Client: The target is the exodeoxyribonuclease 7 small subunit from Ruegeria pomeroyi: MSFEQAMKELETVVGQLERGDVALDQSIALYERGAALKKRCEDELKRAEEKVAAITLDSNGQPTGTKPVEGL

The starting minibinder is: SSKLVKEFLEKGKKIIKKIKQPETSLKEIEKLEKELDRVVEDAERDIINNYEDEEKRELDLNEVRDLAYIFRMEIELIKIIKRFLLLAQ

Co-folded model of the target and the binder:
Amino acid sequence: MSFEQAMKELETVVGQLERGDVALDQSIALYERGAALKKRCEDELKRAEEKVAAITLDSNGQPTGTKPVEGL
Amino acid sequence: SSKLVKEFLEKGKKIIKKIKQPETSLKEIEKLEKELDRVVEDAERDIINNYEDEEKRELDLNEVRDLAYIFRMEIELIKIIKRFLLLAQ
């Protein structure tokens, strides 16, 4: 599952909860799915940040004199 | 990374830090998204105007665009999370 897919699904879950037209047991399931999707999105975004940092370090196949700016 | 890319990264991080504050409203986040758009445009312009080497320009432009994509995705995620947390209360 890609980051964009997970974010779109999370937004769908949030929209369903905001409308409030679902039964209590389905609402509980949606909250649990929302929490899982939130974590998935956070993990995938961290991986994307690490890939960008790795590209910055190895622009010519050699270590650069710079450290990656990894606050992302 | 060049000096111009590092300057962009620091400006983008400051914007993200403001968006992450609990008191920052969704409307305020929309203003900060527009500020990020201007910061991206300025960084691209500076790279184009300050480098004569086409290969170096392309590398730095791609790096700015990759970071901007990550910043925009982070902002979209923060907006969704704020909506989700409001429902959990």
């Amino acid at each position: 599952m890609s980051f964009e897919q997970a974010m779109k699904e999370l937004e769908t879950v949030v929209g369903q909860l905001e409308r409030g037209d679902v039964a209590l047991d389905q609402s509980i399931a949606l909250y649990e799915r929302g929490a899982a999707l939130k974590k998935r999105c956070e993990d995938e975004l961290k991986r994307a940040e690490e890939k960008v940092a790795a590209i910055t370090l190895d622009s010519n196949g050699q270590p650069t004199g710079t450290k990656p700016v990894e606050g992302l | 990374s060049s000096k111009l890319v590092k300057e962009f990264l620091e400006k983008g991080k400051k914007i993200i830090k403001k968006i992450k504050q609990p008191e920052t409203s969704l409307k305020e986040i929309e203003k900060l998204e527009k500020e990020l758009d201007r910061v991206v445009e300025d960084a691209e312009r500076d790279i184009i105007n300050n480098y004569e080497d086409e290969e170096k320009r392309e590398l730095d432009l791609n790096e700015v665009r990759d970071l901007a994509y990550i910043f925009r995705m982070e902002i979209e995620l923060i907006k969704i999370i704020k909506r989700f947390l409001l429902l959990a209360q």

All structures, and all verdicts on whether binding rises, falls or holds, are computed rather than measured.

Binder Glu63, in helix 3, hydrogen-bonds to target Thr56. Does p.Glu63His confer improved recognition of the target?

Consultant: No; predicted recognition is essentially unaffected. His63 rests against target Ile55 instead, apparently an even trade. The starting design remains the parent, meaning the best design so far, on which the next variant is built.

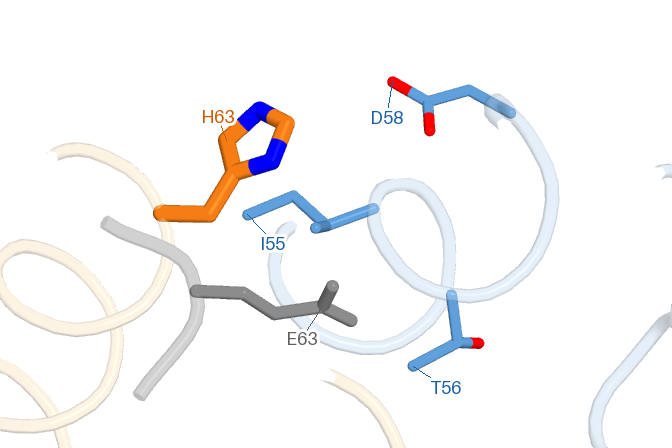
The p.Glu63His site with target Ile55, Thr56 and Asp58; close-ups show the old side chain in gray, the new in orange and target residues in blue. Here and below, any dashes link polar atoms that lie close in one sampled model; the text counts only contacts that most of the models share.

Client: Binder Lys13, in helix 1, has no stable target contact, while Ile81, in helix 3, touches target Lys38. Can the variant with p.Lys13Ala and p.Ile81Met out-bind the parent?

Consultant: No, it is predicted to tie, so neither mutation is kept. Ala13 also finds no lasting partner, and Met81 still touches target Lys38, whose hydrocarbon stem probably accepts either nonpolar side chain.

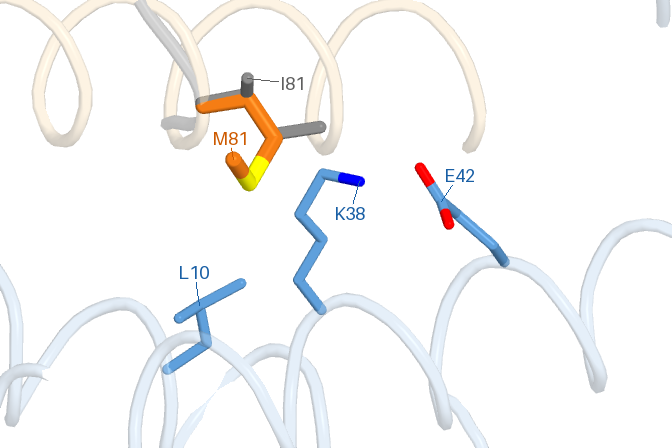
The p.Ile81Met site with target Leu10, Lys38 and Glu42.

Client: Binder Met73, in helix 3, lies against target Phe3. Is p.Met73Arg an upgrade?

Consultant: Yes, a predicted upgrade, and the new parent. Arg73 keeps that contact, but the binder shifts: its Leu9 and Lys13 reach target Thr56 and Val52, and its Lys20 forms a salt bridge with target Glu49. The benefit may come from engaging helix 1.

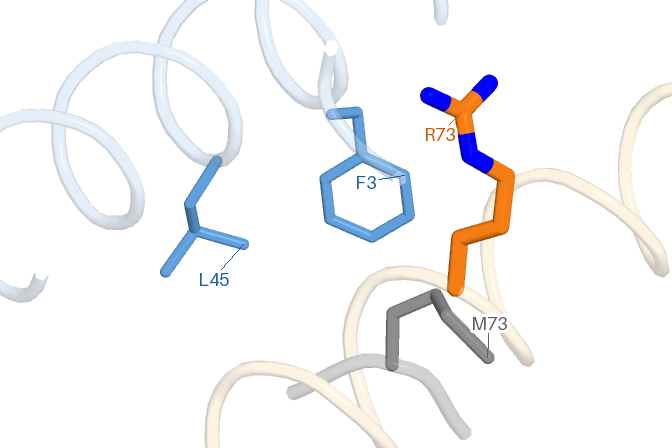
The p.Met73Arg site with target Phe3 and Leu45.

Client: Binder Glu55, in helix 3, makes no lasting target contact. Compare the p.Glu55Ile variant with the parent: which binds more tightly?

Consultant: Neither; they look equivalent in the predictions, and the parent stays. The isoleucine also lacks a stable target contact, which probably explains why removing this charge matters little.

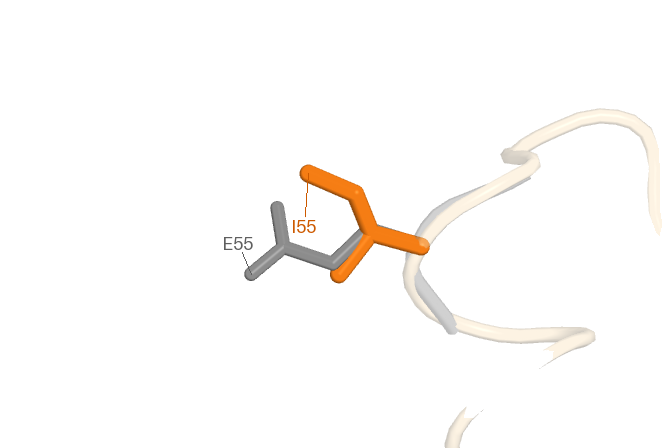
The p.Glu55Ile site, with the old binder laid onto the new pose and no target residue near enough to draw.

Client: Binder Glu74, in helix 3, touches target Leu45 and Ala48 and sits near target Glu49. Is p.Glu74Met predicted to strengthen or weaken binding?

Consultant: It is predicted to strengthen it greatly, and is carried forward. Met74 keeps the contacts with target Leu45 and Ala48 and now lies against Glu49 too. The likely reason is that a flexible, neutral side chain removes repulsion between negative charges while suiting the nonpolar patch.

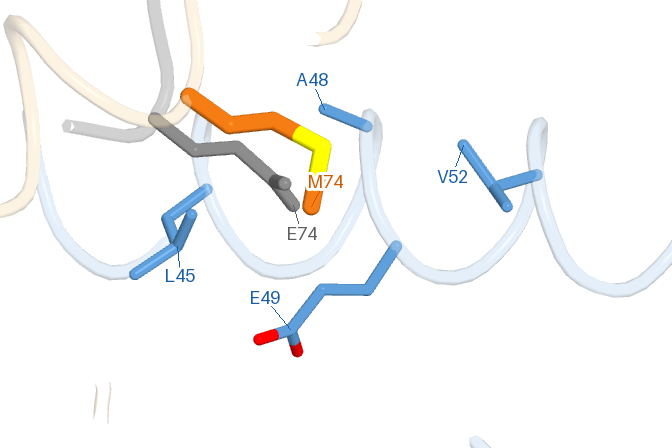
The p.Glu74Met site with target Leu45, Ala48, Glu49 and Val52.

Client: Binder Phe84, in helix 3, nestles among target Val14, Tyr31, Gly34, Ala35 and Lys38. Does p.Phe84Leu confer improved recognition?

Consultant: No, predicted recognition worsens sharply, so Phe84 stays. Leu84 reaches only target Val14 and Lys38. Small residues such as glycine and alanine leave a hollow on a helix, which a broad aromatic ring probably fills better than leucine.

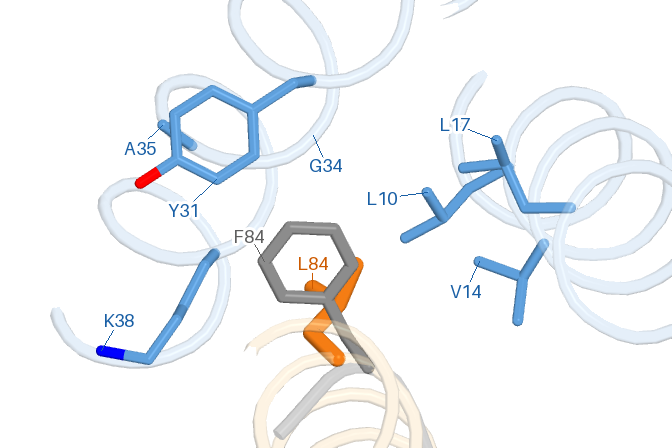
The p.Phe84Leu site with target Val14, Tyr31, Gly34, Ala35 and Lys38.

Client: Binder Leu85, in helix 3, leans on target Lys38. Can the p.Leu85Asp variant out-bind the parent?

Consultant: No, it ties in the predictions and is set aside. Asp85 forms a salt bridge with the same lysine. Pairing charges means partly stripping them of water, so the bridge may be worth no more than the contact it replaces.

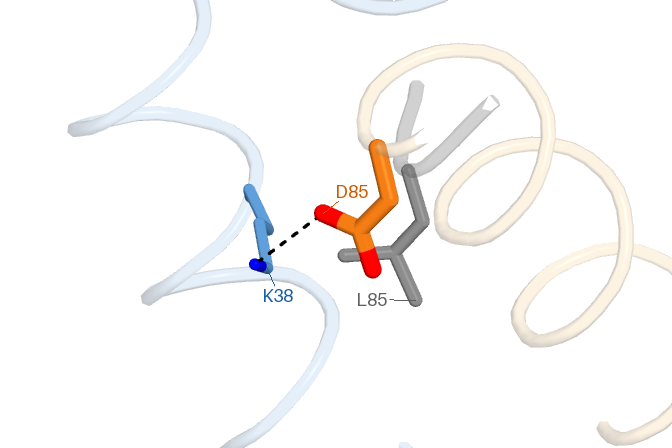
The p.Leu85Asp site with target Lys38.

Client: Binder Lys20, in helix 1, forms a salt bridge with target Glu49. Binder Arg83, in helix 3, forms one with target Glu18 and touches Val14. Is p.Lys20His with p.Arg83Val an upgrade?

Consultant: No, a large predicted downgrade, and the parent stands. The variant cannot be placed reliably on the target, so its contacts are unknown. Losing positive partners for the target's glutamates is a plausible cause, but neither mutation can be singled out.

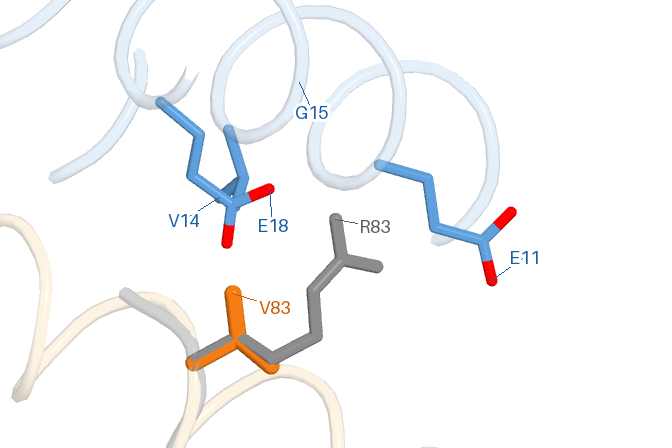
The p.Arg83Val site, with the variant laid onto the parent's pose beside target Glu11, Val14, Gly15 and Glu18.

Client: In helix 1, binder Leu9 touches target Ile55 and Thr56, while binder Lys13 touches target Val52 and hydrogen-bonds to Thr56. Which binds more tightly, the parent or the variant with p.Leu9Val and p.Lys13Leu?

Consultant: The variant is predicted to, and it becomes the parent. Val9 meets target Val52, Ile55 and Thr56, and Leu13 covers target Val52 and Ala53. Binder Ser1 also gains backbone hydrogen bonds to target Asp58 and Gln62. Together the mutations seem to seat helix 1 better on a largely nonpolar surface, though this comparison cannot divide the credit.

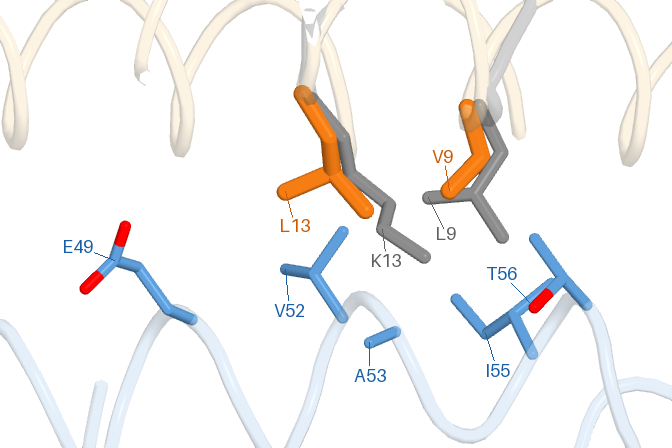
The p.Leu9Val and p.Lys13Leu sites, with the old binder laid onto the new pose beside target Val52, Ala53, Ile55 and Thr56.

Client: Binder Glu63 now only grazes target Ile55 and Pro63. Is p.Glu63Tyr predicted to strengthen or weaken binding?

Consultant: It is predicted to weaken it, so Glu63 stays. Tyr63 merely brushes target Ile55, while contacts elsewhere lapse, including that of binder Leu77 with target Leu45. The local contacts do not explain the decline.

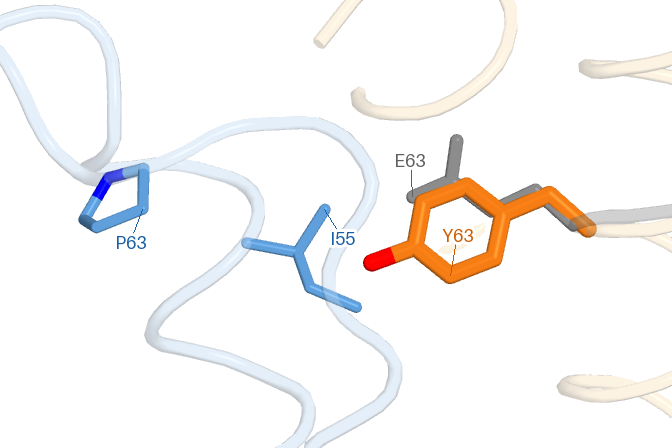
The p.Glu63Tyr site with target Ile55 and Pro63.

Client: Binder Met74 touches target Leu45, Ala48 and Glu49. Binder Arg83 now bridges to target Glu11 and Glu18 and touches Val14. Does p.Met74Val with p.Arg83Asn confer improved recognition?

Consultant: No, predicted recognition is far worse, and both are dropped. Val74 touches target Phe3 and Leu45 but misses Ala48 and Glu49. Asn83 loses the salt bridges and scarcely reaches target Val14. Shorter reach and lost charge could both contribute.

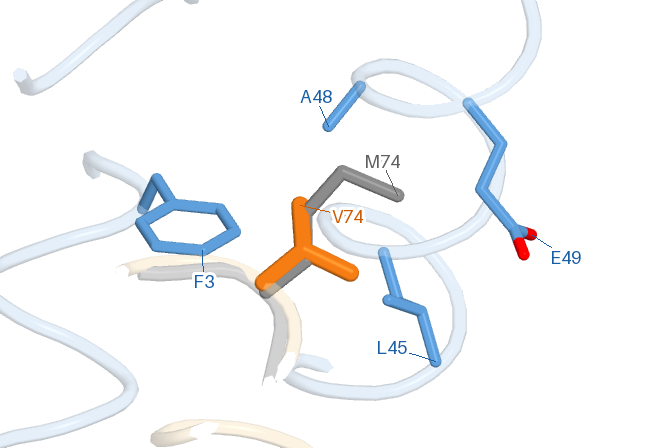
The p.Met74Val site with target Phe3, Leu45, Ala48 and Glu49.

Client: Binder Ile70, in helix 3, rests on target Leu72. Can the p.Ile70Glu variant out-bind the parent?

Consultant: No, it is predicted to fall far short, so Ile70 stays. Glu70 only skims target Val52, and binder Ser1 and Lys6 lose hydrogen bonds to the target's loop around Asp58. A charge is probably costly among these nonpolar neighbours.

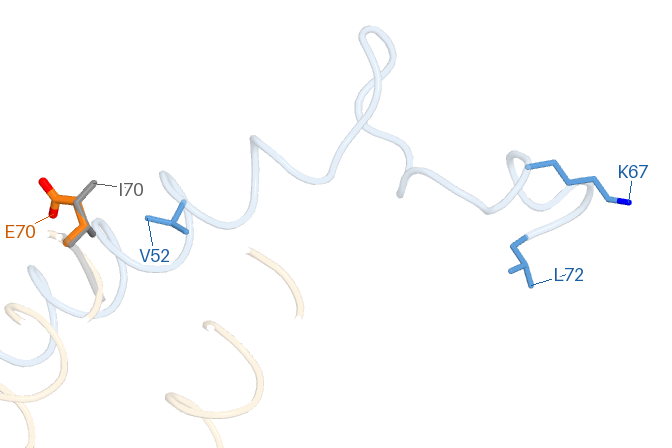
The p.Ile70Glu site with target Val52, Lys67 and Leu72.

Client: In helix 3, binder Leu77 contacts target Phe3, Met7, Cys41 and Leu45, and binder Ile81 contacts target Lys38 and Cys41. Is p.Leu77Pro with p.Ile81Val an upgrade?

Consultant: No, a steep predicted downgrade, and neither is kept. Pro77 retains only target Phe3 and Met7, and Val81 only target Lys38. Both side chains shrink, and proline lacks the backbone hydrogen that helps hold a helix together. Either effect could matter, and this variant does not separate them.

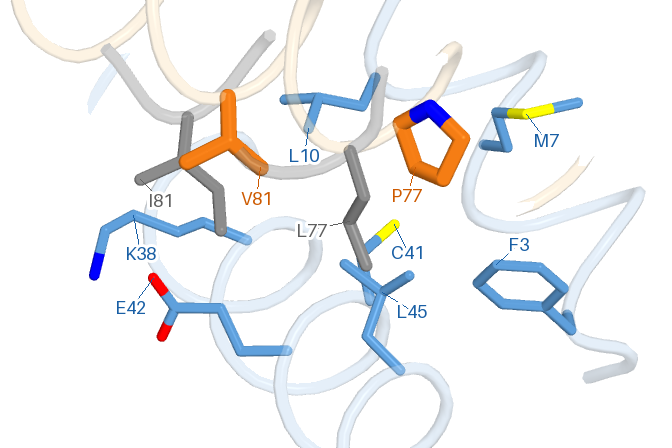
The p.Leu77Pro and p.Ile81Val sites with target Phe3, Met7, Lys38, Cys41 and Leu45.

Client: Binder Leu13 covers target Val52 and Ala53. Compare the p.Leu13Lys variant, which restores the starting residue, with the parent: which binds more tightly?

Consultant: The parent does, by a wide predicted margin, and it is retained. Lys13 touches target Val52 but not Ala53, and binder Ser1 and Lys6 lose hydrogen bonds to target Asp58. This isolates position 13: with Val9 present, leucine matters greatly, probably because it suits the nonpolar patch better than a charged side chain.

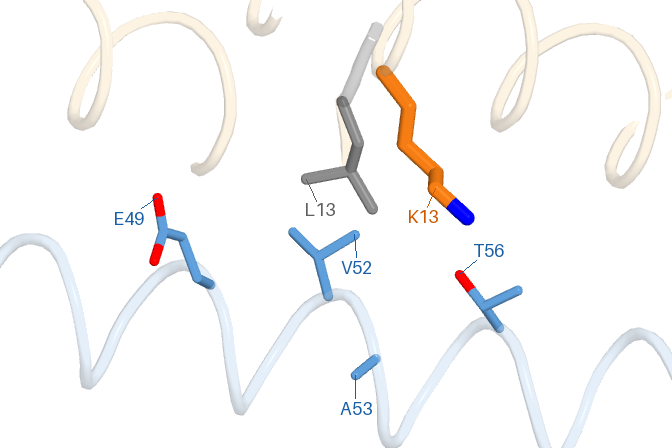
The p.Leu13Lys site with target Glu49, Val52, Ala53 and Thr56.

Client: Binder Leu67, in helix 3, touches target Val52 and Ile55. Is p.Leu67Ile predicted to strengthen or weaken binding?

Consultant: Neither; predicted binding stays about the same, and Leu67 remains. Ile67 keeps the contact with target Ile55, while binder Ile70 picks up target Val52, perhaps compensating for the change in shape.

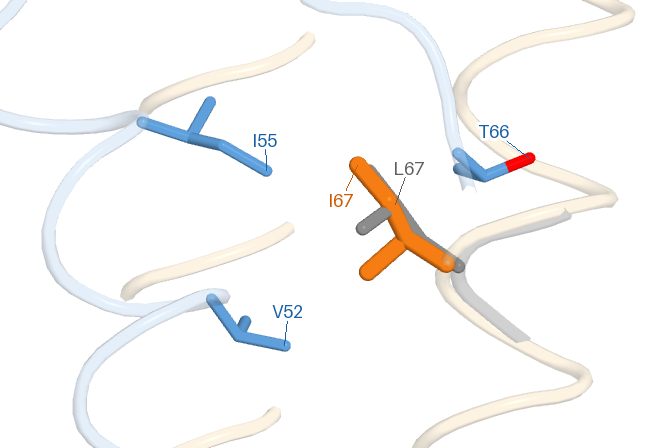
The p.Leu67Ile site with target Val52, Ile55 and Thr66.

Client: Binder Phe84 now sits among target Leu10, Val14, Tyr31, Gly34, Ala35 and Lys38. Does p.Phe84Lys confer improved recognition?

Consultant: No, predicted recognition worsens greatly, and the parent stays. No dependable binding arrangement emerges, so there are no contacts to read. Since nonpolar leucine also fares badly here, losing the ring's size and shape is the likely common cause, and a positive charge near target Lys38 may add to the cost.

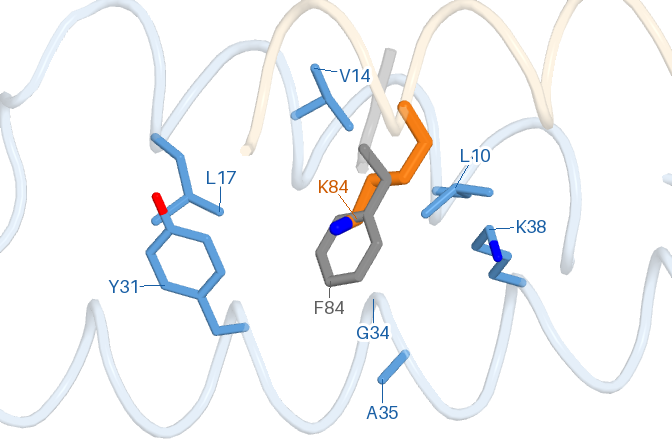
The p.Phe84Lys site with target Leu10, Val14, Tyr31, Gly34, Ala35 and Lys38.

Client: Binder Ser1, in the terminal loop, hydrogen-bonds through its backbone to target Asp58, Gly61 and Gln62. Binder Met74 lies against target Leu45, Ala48 and Glu49. Can the variant with p.Ser1Gln and p.Met74Tyr out-bind the parent?

Consultant: No, it falls far short in the predictions and is dropped. Gln1 has no stable hold on the target. Tyr74 keeps methionine's partners and adds target Phe3, Val52 and a hydrogen bond to the Ala48 backbone, yet binder Lys6 loses target Asp58 and binder Leu13 loses target Val52. The bulky ring may displace helix 1, although the mutation at position 1 could also be responsible.

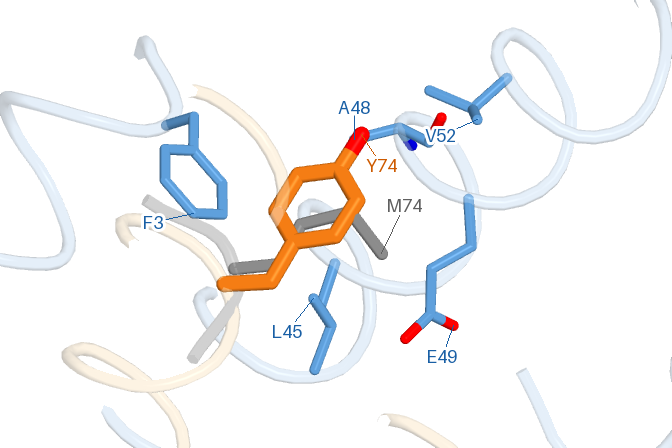
The p.Met74Tyr site with target Phe3, Leu45, Ala48, Glu49 and Val52.

Client: Which design comes out best overall?

Consultant: The one carrying p.Leu9Val, p.Lys13Leu, p.Met73Arg and p.Glu74Met. It is predicted to bind far better than the start, and its interface is modelled with confidence. Its sequence is: SSKLVKEFVEKGLKIIKKIKQPETSLKEIEKLEKELDRVVEDAERDIINNYEDEEKRELDLNEVRDLAYIFRRMIELIKIIKRFLLLAQ

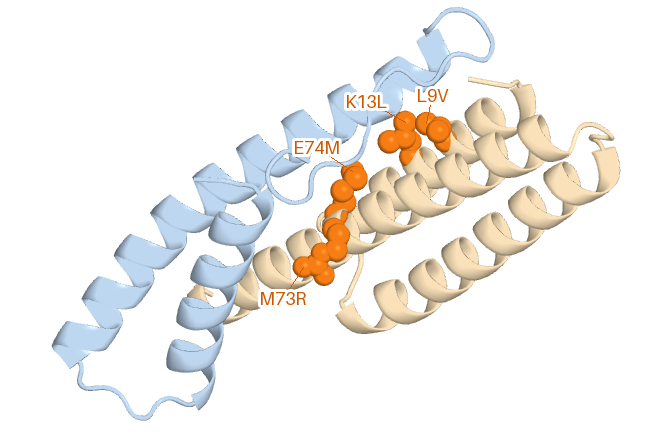
The whole final complex, with the target in pale blue, the binder in pale orange and side chains that differ from the start as orange spheres.

Client: What does this target want from a binder?

Consultant: The predictions favor a long, mostly nonpolar face on binder helix 3. It needs aromatic Phe84 over target Gly34 and Ala35, neutral Met74 beside target Leu45 and Glu49, and nonpolar Ile70. Binder Leu77 and Ile81 fill the middle around target Cys41, though their loss is seen only jointly. Helix 1 adds Val9 and Leu13 around target Val52, with the clearer evidence for leucine.

Positive side chains appear to suit the acidic borders. In the final model, binder Arg73 pairs with target Glu4, binder Arg83 with target Glu11 and Glu18, binder Lys20 with target Glu49, and binder Lys6 with target Asp58. Of these binder residues, only Arg73 is supported by a single mutation.

On the binder, the predictions disfavor glutamate at 70 or 74, lysine at 13 alongside Val9, leucine or lysine at 84, tyrosine at 63, and probably proline within helix 3. The swaps at 55, 67 and 85 change little. What they favor is a matching shape and charge that keep both helices on the target, which an extra contact alone does not ensure.